# Nanobody variants against a DUF2493 domain-containing protein

The target is a DUF2493 domain-containing protein from Aquabacterium olei.

Target sequence: MRVLVCGGLEADDQHAVFHALDLVLTRYQVTVLIHGAARGADTLADQWAVARGIERQVFPVPPEQWERVGLAASPLRNTRMLVAGRPDALVAFPGGPGTEDMVNQARVAGLPVWRPYG

Starting nanobody, numbered sequentially along the chain: QVQLQESGGGLVQAGGSLRLSCAASGNIFSILAMGWYRQAPGKEREFVAGIDDGGSIYYADSVKGRFTISRDNAKNTVYLQMNSLKPEDTAVYYCAVLTLDPRDPTRIYFYWGQGTQVTVSS

Folding the sequences together gives this model.
Amino acid sequence: MRVLVCGGLEADDQHAVFHALDLVLTRYQVTVLIHGAARGADTLADQWAVARGIERQVFPVPPEQWERVGLAASPLRNTRMLVAGRPDALVAFPGGPGTEDMVNQARVAGLPVWRPYG
Amino acid sequence: QVQLQESGGGLVQAGGSLRLSCAASGNIFSILAMGWYRQAPGKEREFVAGIDDGGSIYYADSVKGRFTISRDNAKNTVYLQMNSLKPEDTAVYYCAVLTLDPRDPTRIYFYWGQGTQVTVSS
Repeated sequence: MRVLVCGGLEADDQHAVFHALDLVLTRYQVTVLIHGAARGADTLADQWAVARGIERQVFPVPPEQWERVGLAASPLRNTRMLVAGRPDALVAFPGGPGTEDMVNQARVAGLPVWRPYG
Repeated sequence: QVQLQESGGGLVQAGGSLRLSCAASGNIFSILAMGWYRQAPGKEREFVAGIDDGGSIYYADSVKGRFTISRDNAKNTVYLQMNSLKPEDTAVYYCAVLTLDPRDPTRIYFYWGQGTQVTVSS
């Protein structure tokens, strides 16, 4: 199971992120953790994947995307996570407009979305 | 509907500093990214710096190391600190905001400030 993570949690919310992702592990085989290298939930989920020995596929916003499309580079990275990352599910932690964009794109693509903390 | 209010432009000698501010109001909960573009006379508008909701930051090569973009989330304000200014930095600087359309997530909208003049004398 390829799991995509998003959200805007502060770095000190590690217990909340680890708890939710460990619950996924009790029910499913997680083979890859996918995230956008954003501050917050992405960083914490990356630490979780390292701690649990799970492969990571990371999608930062590359400088050449900013050069090509300017401010649109941010939502384009979320699209690339769906198209190139090919996740089976999204775990969305509380966050801002970038998190909402990721959730909206995932739902349009028919991806299951779990919001463990709303 | 996002409204942008820019400030901080002006005339400065080469080597000097300026700080631009852009305050966003209205439907600010849909803002995915904020940034600065500039347009010198007779040239195309160019992207200078950007910051997104997830903390990703970009600088054009011509300003890297001299300019710093930052965001105050409590005020929904983006700043551009411009140090070591050169005559080549002379331009109208535009604040820009990218928003999400909540009814169609494949549609995005740009909102532009009126622009603020930055003039760097040699």

All structures and binding effects described here are computed predictions, and none has been measured.

## L98->P and L100->F

The first candidate changes two leucines in the binder's CDR3. L98 rests against target L71 and P75, and L100 against target E100 and D101.

Predicted affinity falls, so the starting design remains the parent, the design on which the next candidate is built. F100 keeps the same partners, but P98 reaches only L71. Binder Y37 gains a hydrogen bond to the target backbone, while two CDR2 contacts lapse. Proline may be too short to span L71 and P75, although the two changes cannot be judged separately.

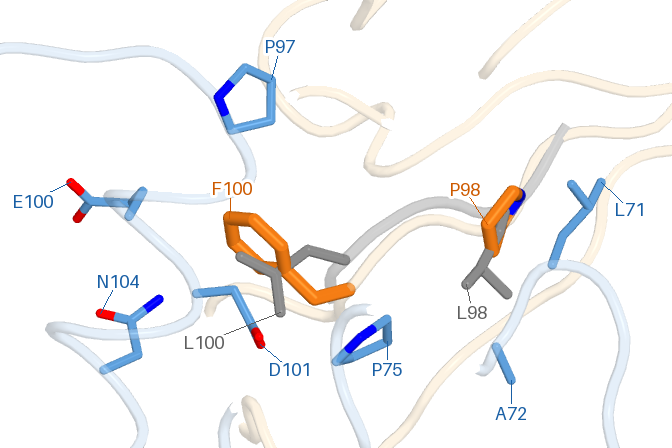
L98->P and L100->F near target L71, P75, E100 and D101, with old side chains in gray, new ones in orange and target residues in blue. Throughout, dashed lines are the polar contacts of just the one model drawn; only those that persist from model to model count as bonds in the text.

## G50->L and Y58->W

In CDR2, G50 lies just within reach of target W66 and L71. Binder Y58 lies against target P63, W66 and E67 and hydrogen-bonds to E67.

Predicted binding is sharply reduced, and the parent stands. The candidate has no reliable placement on the target, so its contacts cannot be read. Leucine may crowd a space that glycine leaves open, or tryptophan may fit poorly where tyrosine sat.

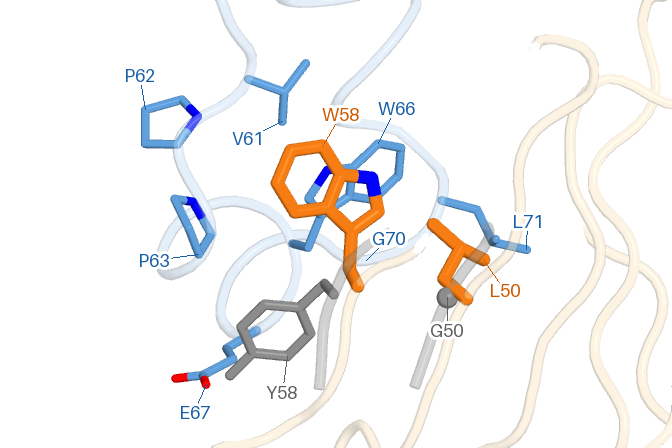
G50->L and Y58->W beside target P63, W66, E67 and L71.

## S30->N and V97->I

S30 in CDR1 grazes target P97, and V97 in CDR3 grazes target L71.

Predicted binding is essentially unchanged, and neither change is kept. N30 and I97 remain as peripheral as the residues they replace, which probably explains why these modest substitutions matter so little.

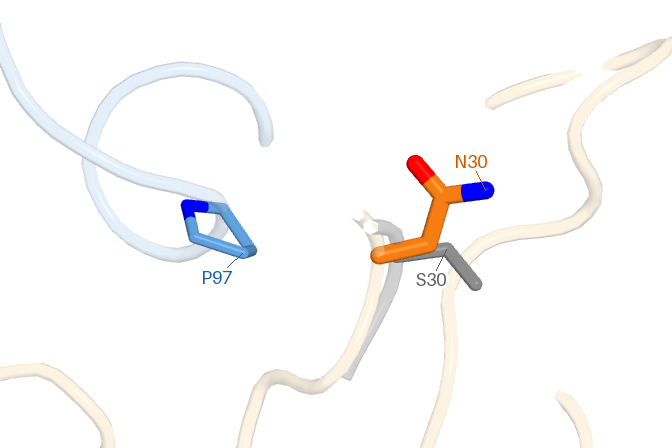
S30->N near target P97.

## L32->F and G50->A

L32 in CDR1 contacts target P75, P97 and D101. The second change adds a methyl group to binder G50, close to target W66 and L71.

The pair lowers predicted affinity and is dropped. F32 extends its contacts to target S74 and G98, and A50 meets W66. However, binder D53 no longer nestles against G98, and binder S56 leaves target V61. The extra bulk at either position may displace CDR2, so touching more of the target need not mean fitting it better.

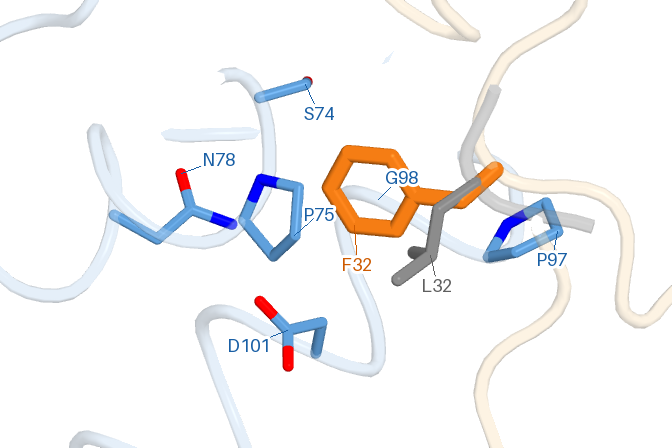
L32->F among target S74, P75, P97, G98 and D101.

## G50->F and S56->A

Both changes fall in CDR2, where G50 skirts target W66 and L71 and S56 leans on target V61.

Predicted affinity falls steeply, and the parent is retained. No dependable bound arrangement emerges. Alanine, leucine and phenylalanine at position 50 have now all accompanied losses, with the larger two in the larger losses. This suggests that there is little room beside W66, though each came with another change.

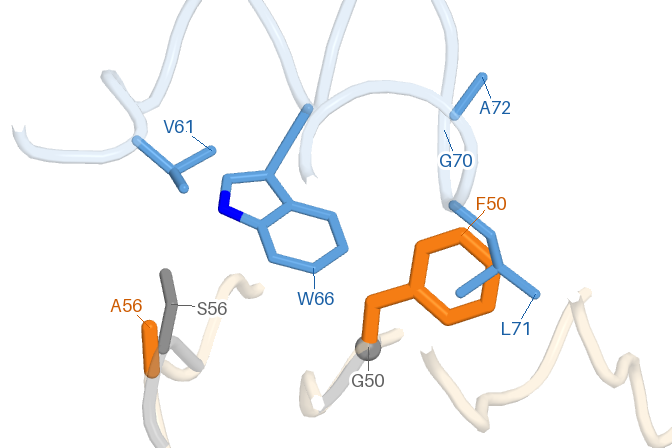
G50->F and S56->A, laid onto the parent's pose, near target V61, W66 and L71.

## L32->I and F110->I

This candidate alters L32, which touches target P75, P97 and D101, and F110 in CDR3, which lies against target L71.

Predicted binding is improved, and the candidate becomes the parent. I32 keeps P97 and D101 but gives up P75, while I110 has no lasting contact with the target. Binder L98 now reaches target A72 as well. Removing the ring at 110 may let CDR3 settle differently, but the contacts do not clearly explain the gain or assign it to one change.

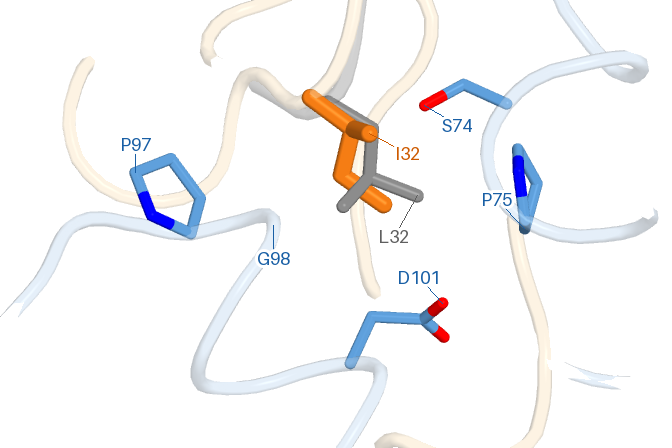
L32->I near target P75, P97 and D101.

## D52->N and D53->S

Two CDR2 aspartates are replaced. D52 touches and hydrogen-bonds to target S74, while D53 contacts target P97 and hydrogen-bonds to the backbone of G98.

A large fall in predicted affinity follows, and both aspartates stay. N52 preserves the bond to S74, but S53 only brushes G98. The binder's S56 and L98 also lose their contacts with target V61 and A72, respectively. Serine is probably too short to replace aspartate at the backbone, and removing two negative charges near target R77 may add to the cost.

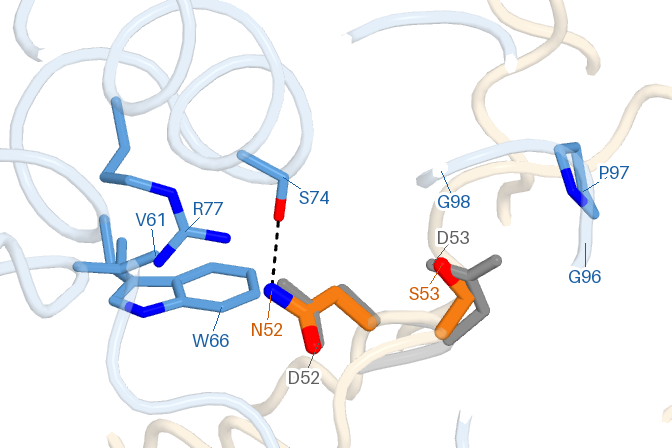
D52->N and D53->S near target S74, R77, P97 and G98.

## L98->Q and P105->E

In the parent's CDR3, L98 covers target L71, A72 and P75, and P105 sits against target N104.

Predicted binding is greatly reduced, so the candidate is set aside. Q98 hydrogen-bonds to the backbone of A72 but loses P75. E105 makes only glancing contact with target D101 and N104, and binder I32 loses D101. A polar amide seems a poor exchange for leucine on this nonpolar patch, and the glutamate may be repelled by target D101.

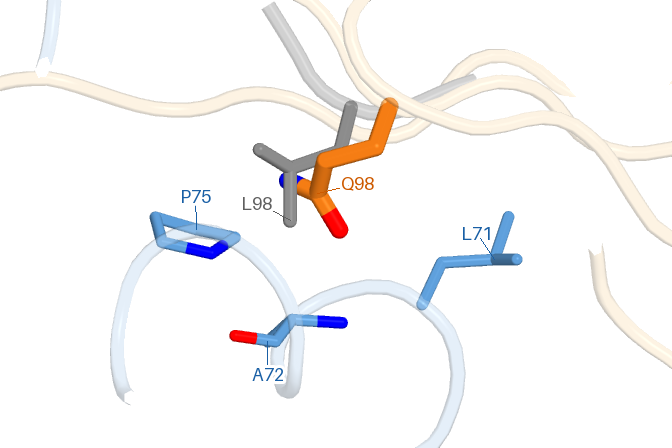
L98->Q beside target L71, A72 and P75.

## G35->N and Y58->W

G35 in CDR1 is in marginal contact with target L71. Binder Y58 lies along target P63, W66 and E67, with its hydrogen bond to E67.

Here predicted affinity drops heavily, and the parent stays. The model cannot place this candidate with any assurance. Both candidates carrying W58 have behaved this way, which casts suspicion on tryptophan. Each also adds a side chain to a glycine near L71, however, so crowding there is another plausible cause.

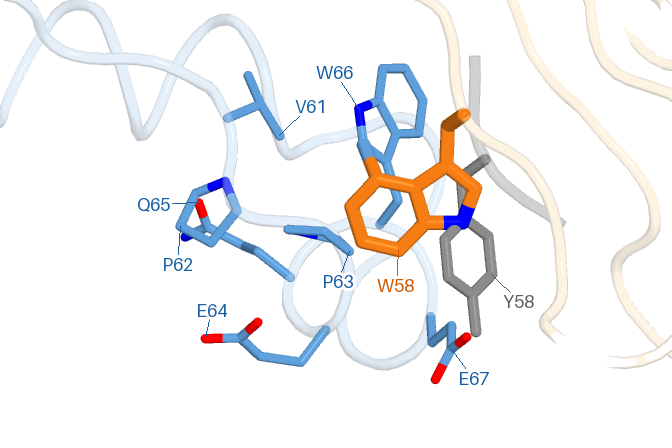
Y58->W near target P63, W66 and E67.

## S30->G and I108->L

Both residues are on the fringe of the interface, S30 near target P97 and I108, in CDR3, near target P75.

Predicted affinity rises, and both changes pass into the new parent. G30 remains peripheral, whereas L108 makes full contact with P75. Binder L98 gives up target A72. Leucine branches farther from the backbone than isoleucine, which may help it reach the proline ring, though a contribution from glycine cannot be excluded.

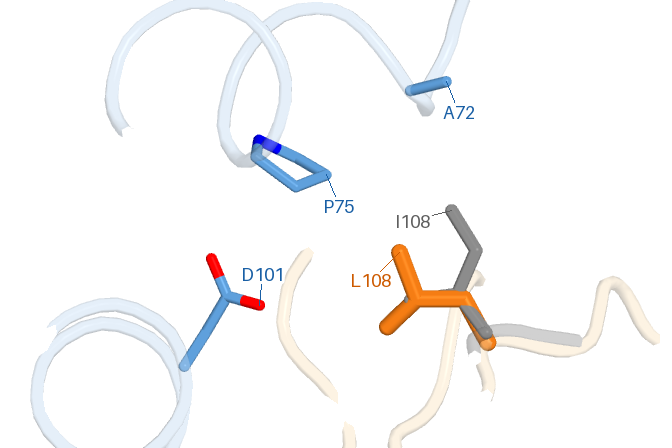
I108->L near target A72, P75 and D101.

## D101->S and I110->Q

These changes concern the binder's own D101 and I110, two CDR3 residues that make no persistent contact with the target.

The result is improved predicted binding, and this candidate takes over as parent. S101 still stays clear of the target, and Q110 only skims target L71, so direct contacts do not account for the gain. Removing a negative charge may help a loop that faces target E100 and D101, and glutamine may suit an exposed position better than isoleucine.

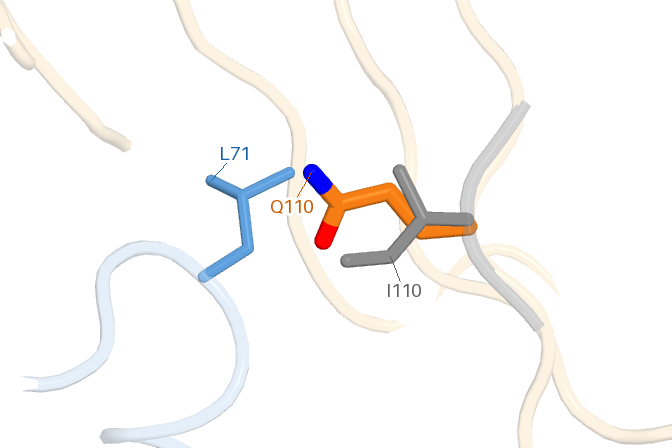
I110->Q near target L71.

## D53->S and L98->Y

Binder D53 hydrogen-bonds to the backbone of target G98, and binder L98 spans target L71 and P75.

Predicted binding is reduced, and neither change is adopted. S53 loses the G98 bond and forms one to target R39 through its own backbone. Y98 contacts L71, A72 and P75, and binder Y37 also meets L71. Since the nonpolar patch remains covered, the lost aspartate is a plausible cause, as in the earlier candidate with S53. Tyrosine could also be too bulky.

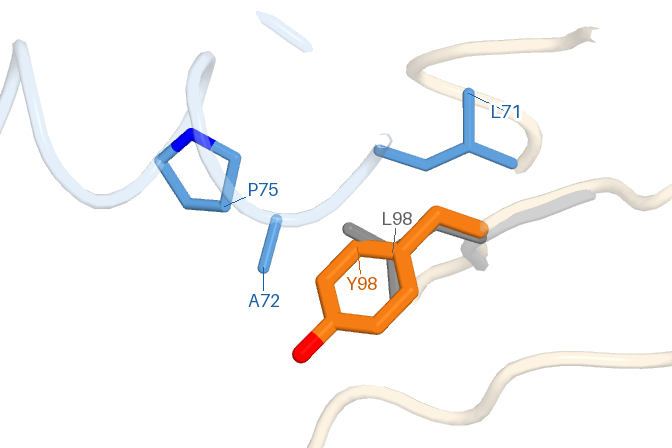
L98->Y beside target L71, A72 and P75.

## I31->Y and L100->Y

I31 in CDR1 lightly brushes target P97, while binder L100 now contacts target P97 and D101.

Predicted affinity holds about level, and the parent is kept. Y31 stays marginal. Y100 touches and hydrogen-bonds to target D101 but leaves P97. Binder Q110 moves onto target L71, and binder P105 loses target N104. The gains and losses may simply cancel.

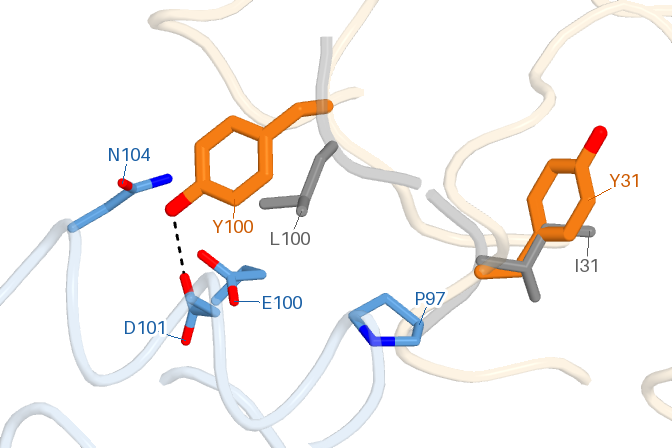
I31->Y and L100->Y near target P97, E100, D101 and N104.

## G30->S and I51->F

This candidate restores serine at position 30, at the edge of target P97, and enlarges I51 in CDR2, which scarcely reaches target W66.

No clear change appears in predicted binding, so the parent continues. Both new residues remain peripheral. Binder Y37 gains contact with target L71 and a hydrogen bond to its backbone, while binder Y58 loses its bond to target E67. The apparent tolerance for serine hints that L108 supplied the earlier gain, although F51 clouds the comparison.

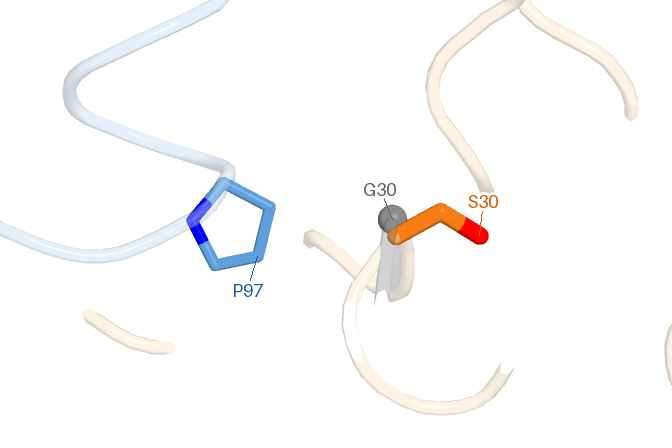
G30->S near target P97.

## Y58->E and A96->K

Binder Y58 contacts target P63, W66 and E67 and hydrogen-bonds to E67. A96, at the base of CDR3, has only slight contact with target L71.

Predicted affinity falls a long way, and the candidate is discarded. E58 retains P63 and W66 but loses E67, and K96 presses against L71. The surroundings rearrange: binder F47 shifts from L71 toward E67, and binder S56 loses V61 and a hydrogen bond to W66. Glutamate probably suffers from lacking a ring and sharing the charge of E67, while lysine may crowd the nonpolar L71.

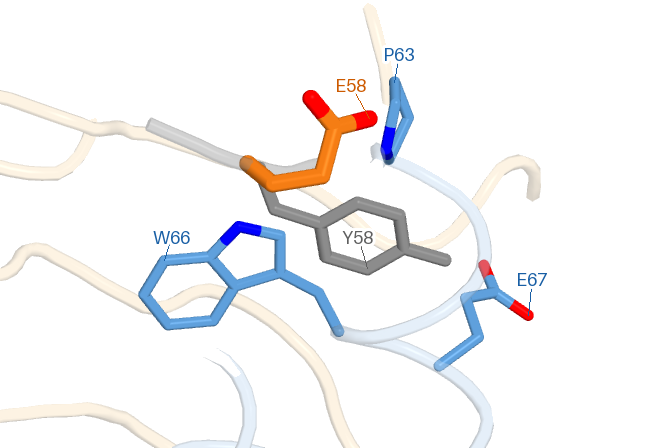
Y58->E beside target P63, W66 and E67.

## G30->Y and A96->F

Aromatic rings replace two small binder residues, G30 on the margin of target P97 and A96 on the margin of target L71.

Predicted binding is much reduced, leaving the parent in place. The calculation yields no trustworthy complex. Position 96 has now accompanied large losses with two bulky residues, which suggests that it needs to stay small. Position 30 has accepted serine and asparagine, but tyrosine may be too much.

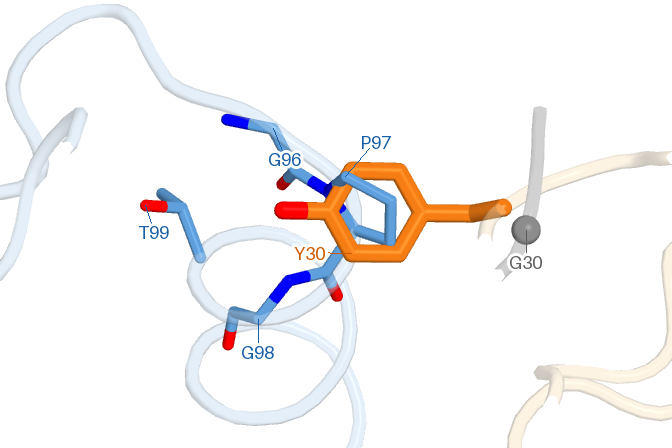
G30->Y, laid onto the parent's pose, near target G96, P97 and G98.

## I31->W and P105->Y

Binder I31 sits at the rim of target P97, and binder P105 rests on target N104.

Predicted affinity is about the same, and the changes are not carried forward. W31 remains peripheral, while Y105 hydrogen-bonds to N104 through its backbone. Binder I32 and L100 lose target D101, and binder D53 loses its bond to G98. New contacts, from I32 to target G98 and from Q110 to target L71, may compensate.

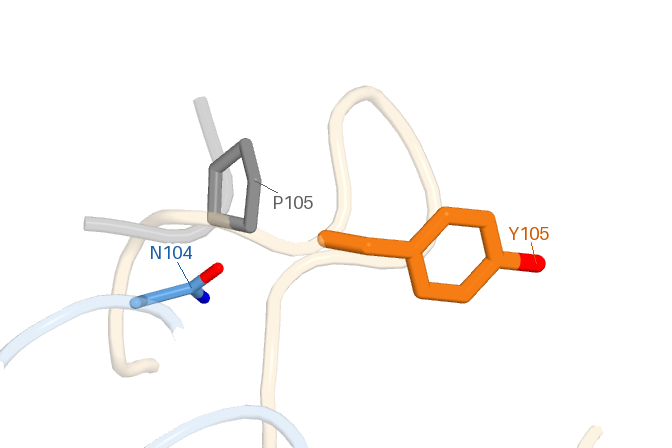
P105->Y near target N104.

## The final design

The best design is the parent established by D101->S and I110->Q. Relative to the start, it carries S30->G, L32->I, D101->S, I108->L and F110->Q. Its predicted binding is greatly improved, and its interface is modelled with confidence.

Final sequence: QVQLQESGGGLVQAGGSLRLSCAASGNIFGIIAMGWYRQAPGKEREFVAGIDDGGSIYYADSVKGRFTISRDNAKNTVYLQMNSLKPEDTAVYYCAVLTLSPRDPTRLYQYWGQGTQVTVSS

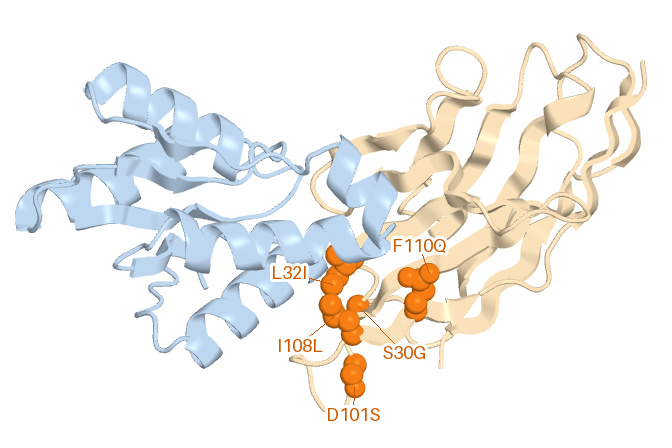
The final complex, with the target in pale blue, the binder in pale orange and side chains that differ from the start as orange spheres.

## What the target wants from a binder

The predictions favor nonpolar cover for target L71 and P75. Binder A33, F47 and L98 gather around L71, and L98 and L108 meet P75. Binder I32 and L100 provide medium-sized aliphatic side chains against target P97 and D101, and P105 rests on target N104.

In CDR2, they favor tyrosine at 58 along target P63, W66 and E67, together with a set of short residues that form hydrogen bonds. Binder D52 bonds to target S74, D53 to the G98 backbone, G54 to the R39 backbone and S56 to W66. The bonds from Y58 and D53 each lapse in a candidate with unchanged predicted affinity, so neither appears indispensable alone.

The predictions disfavor enlarging binder G35, G50 or A96, replacing L98 or Y58, and shortening D53 to serine. Acidic residues at 58 or 105, near the target's own acids, also look unfavorable. Position 31 tolerates large rings without evident benefit, and the best design has neutral polar residues at 101 and 110. Because every candidate combines two changes, these preferences remain inferences, best supported where they recur with different partners.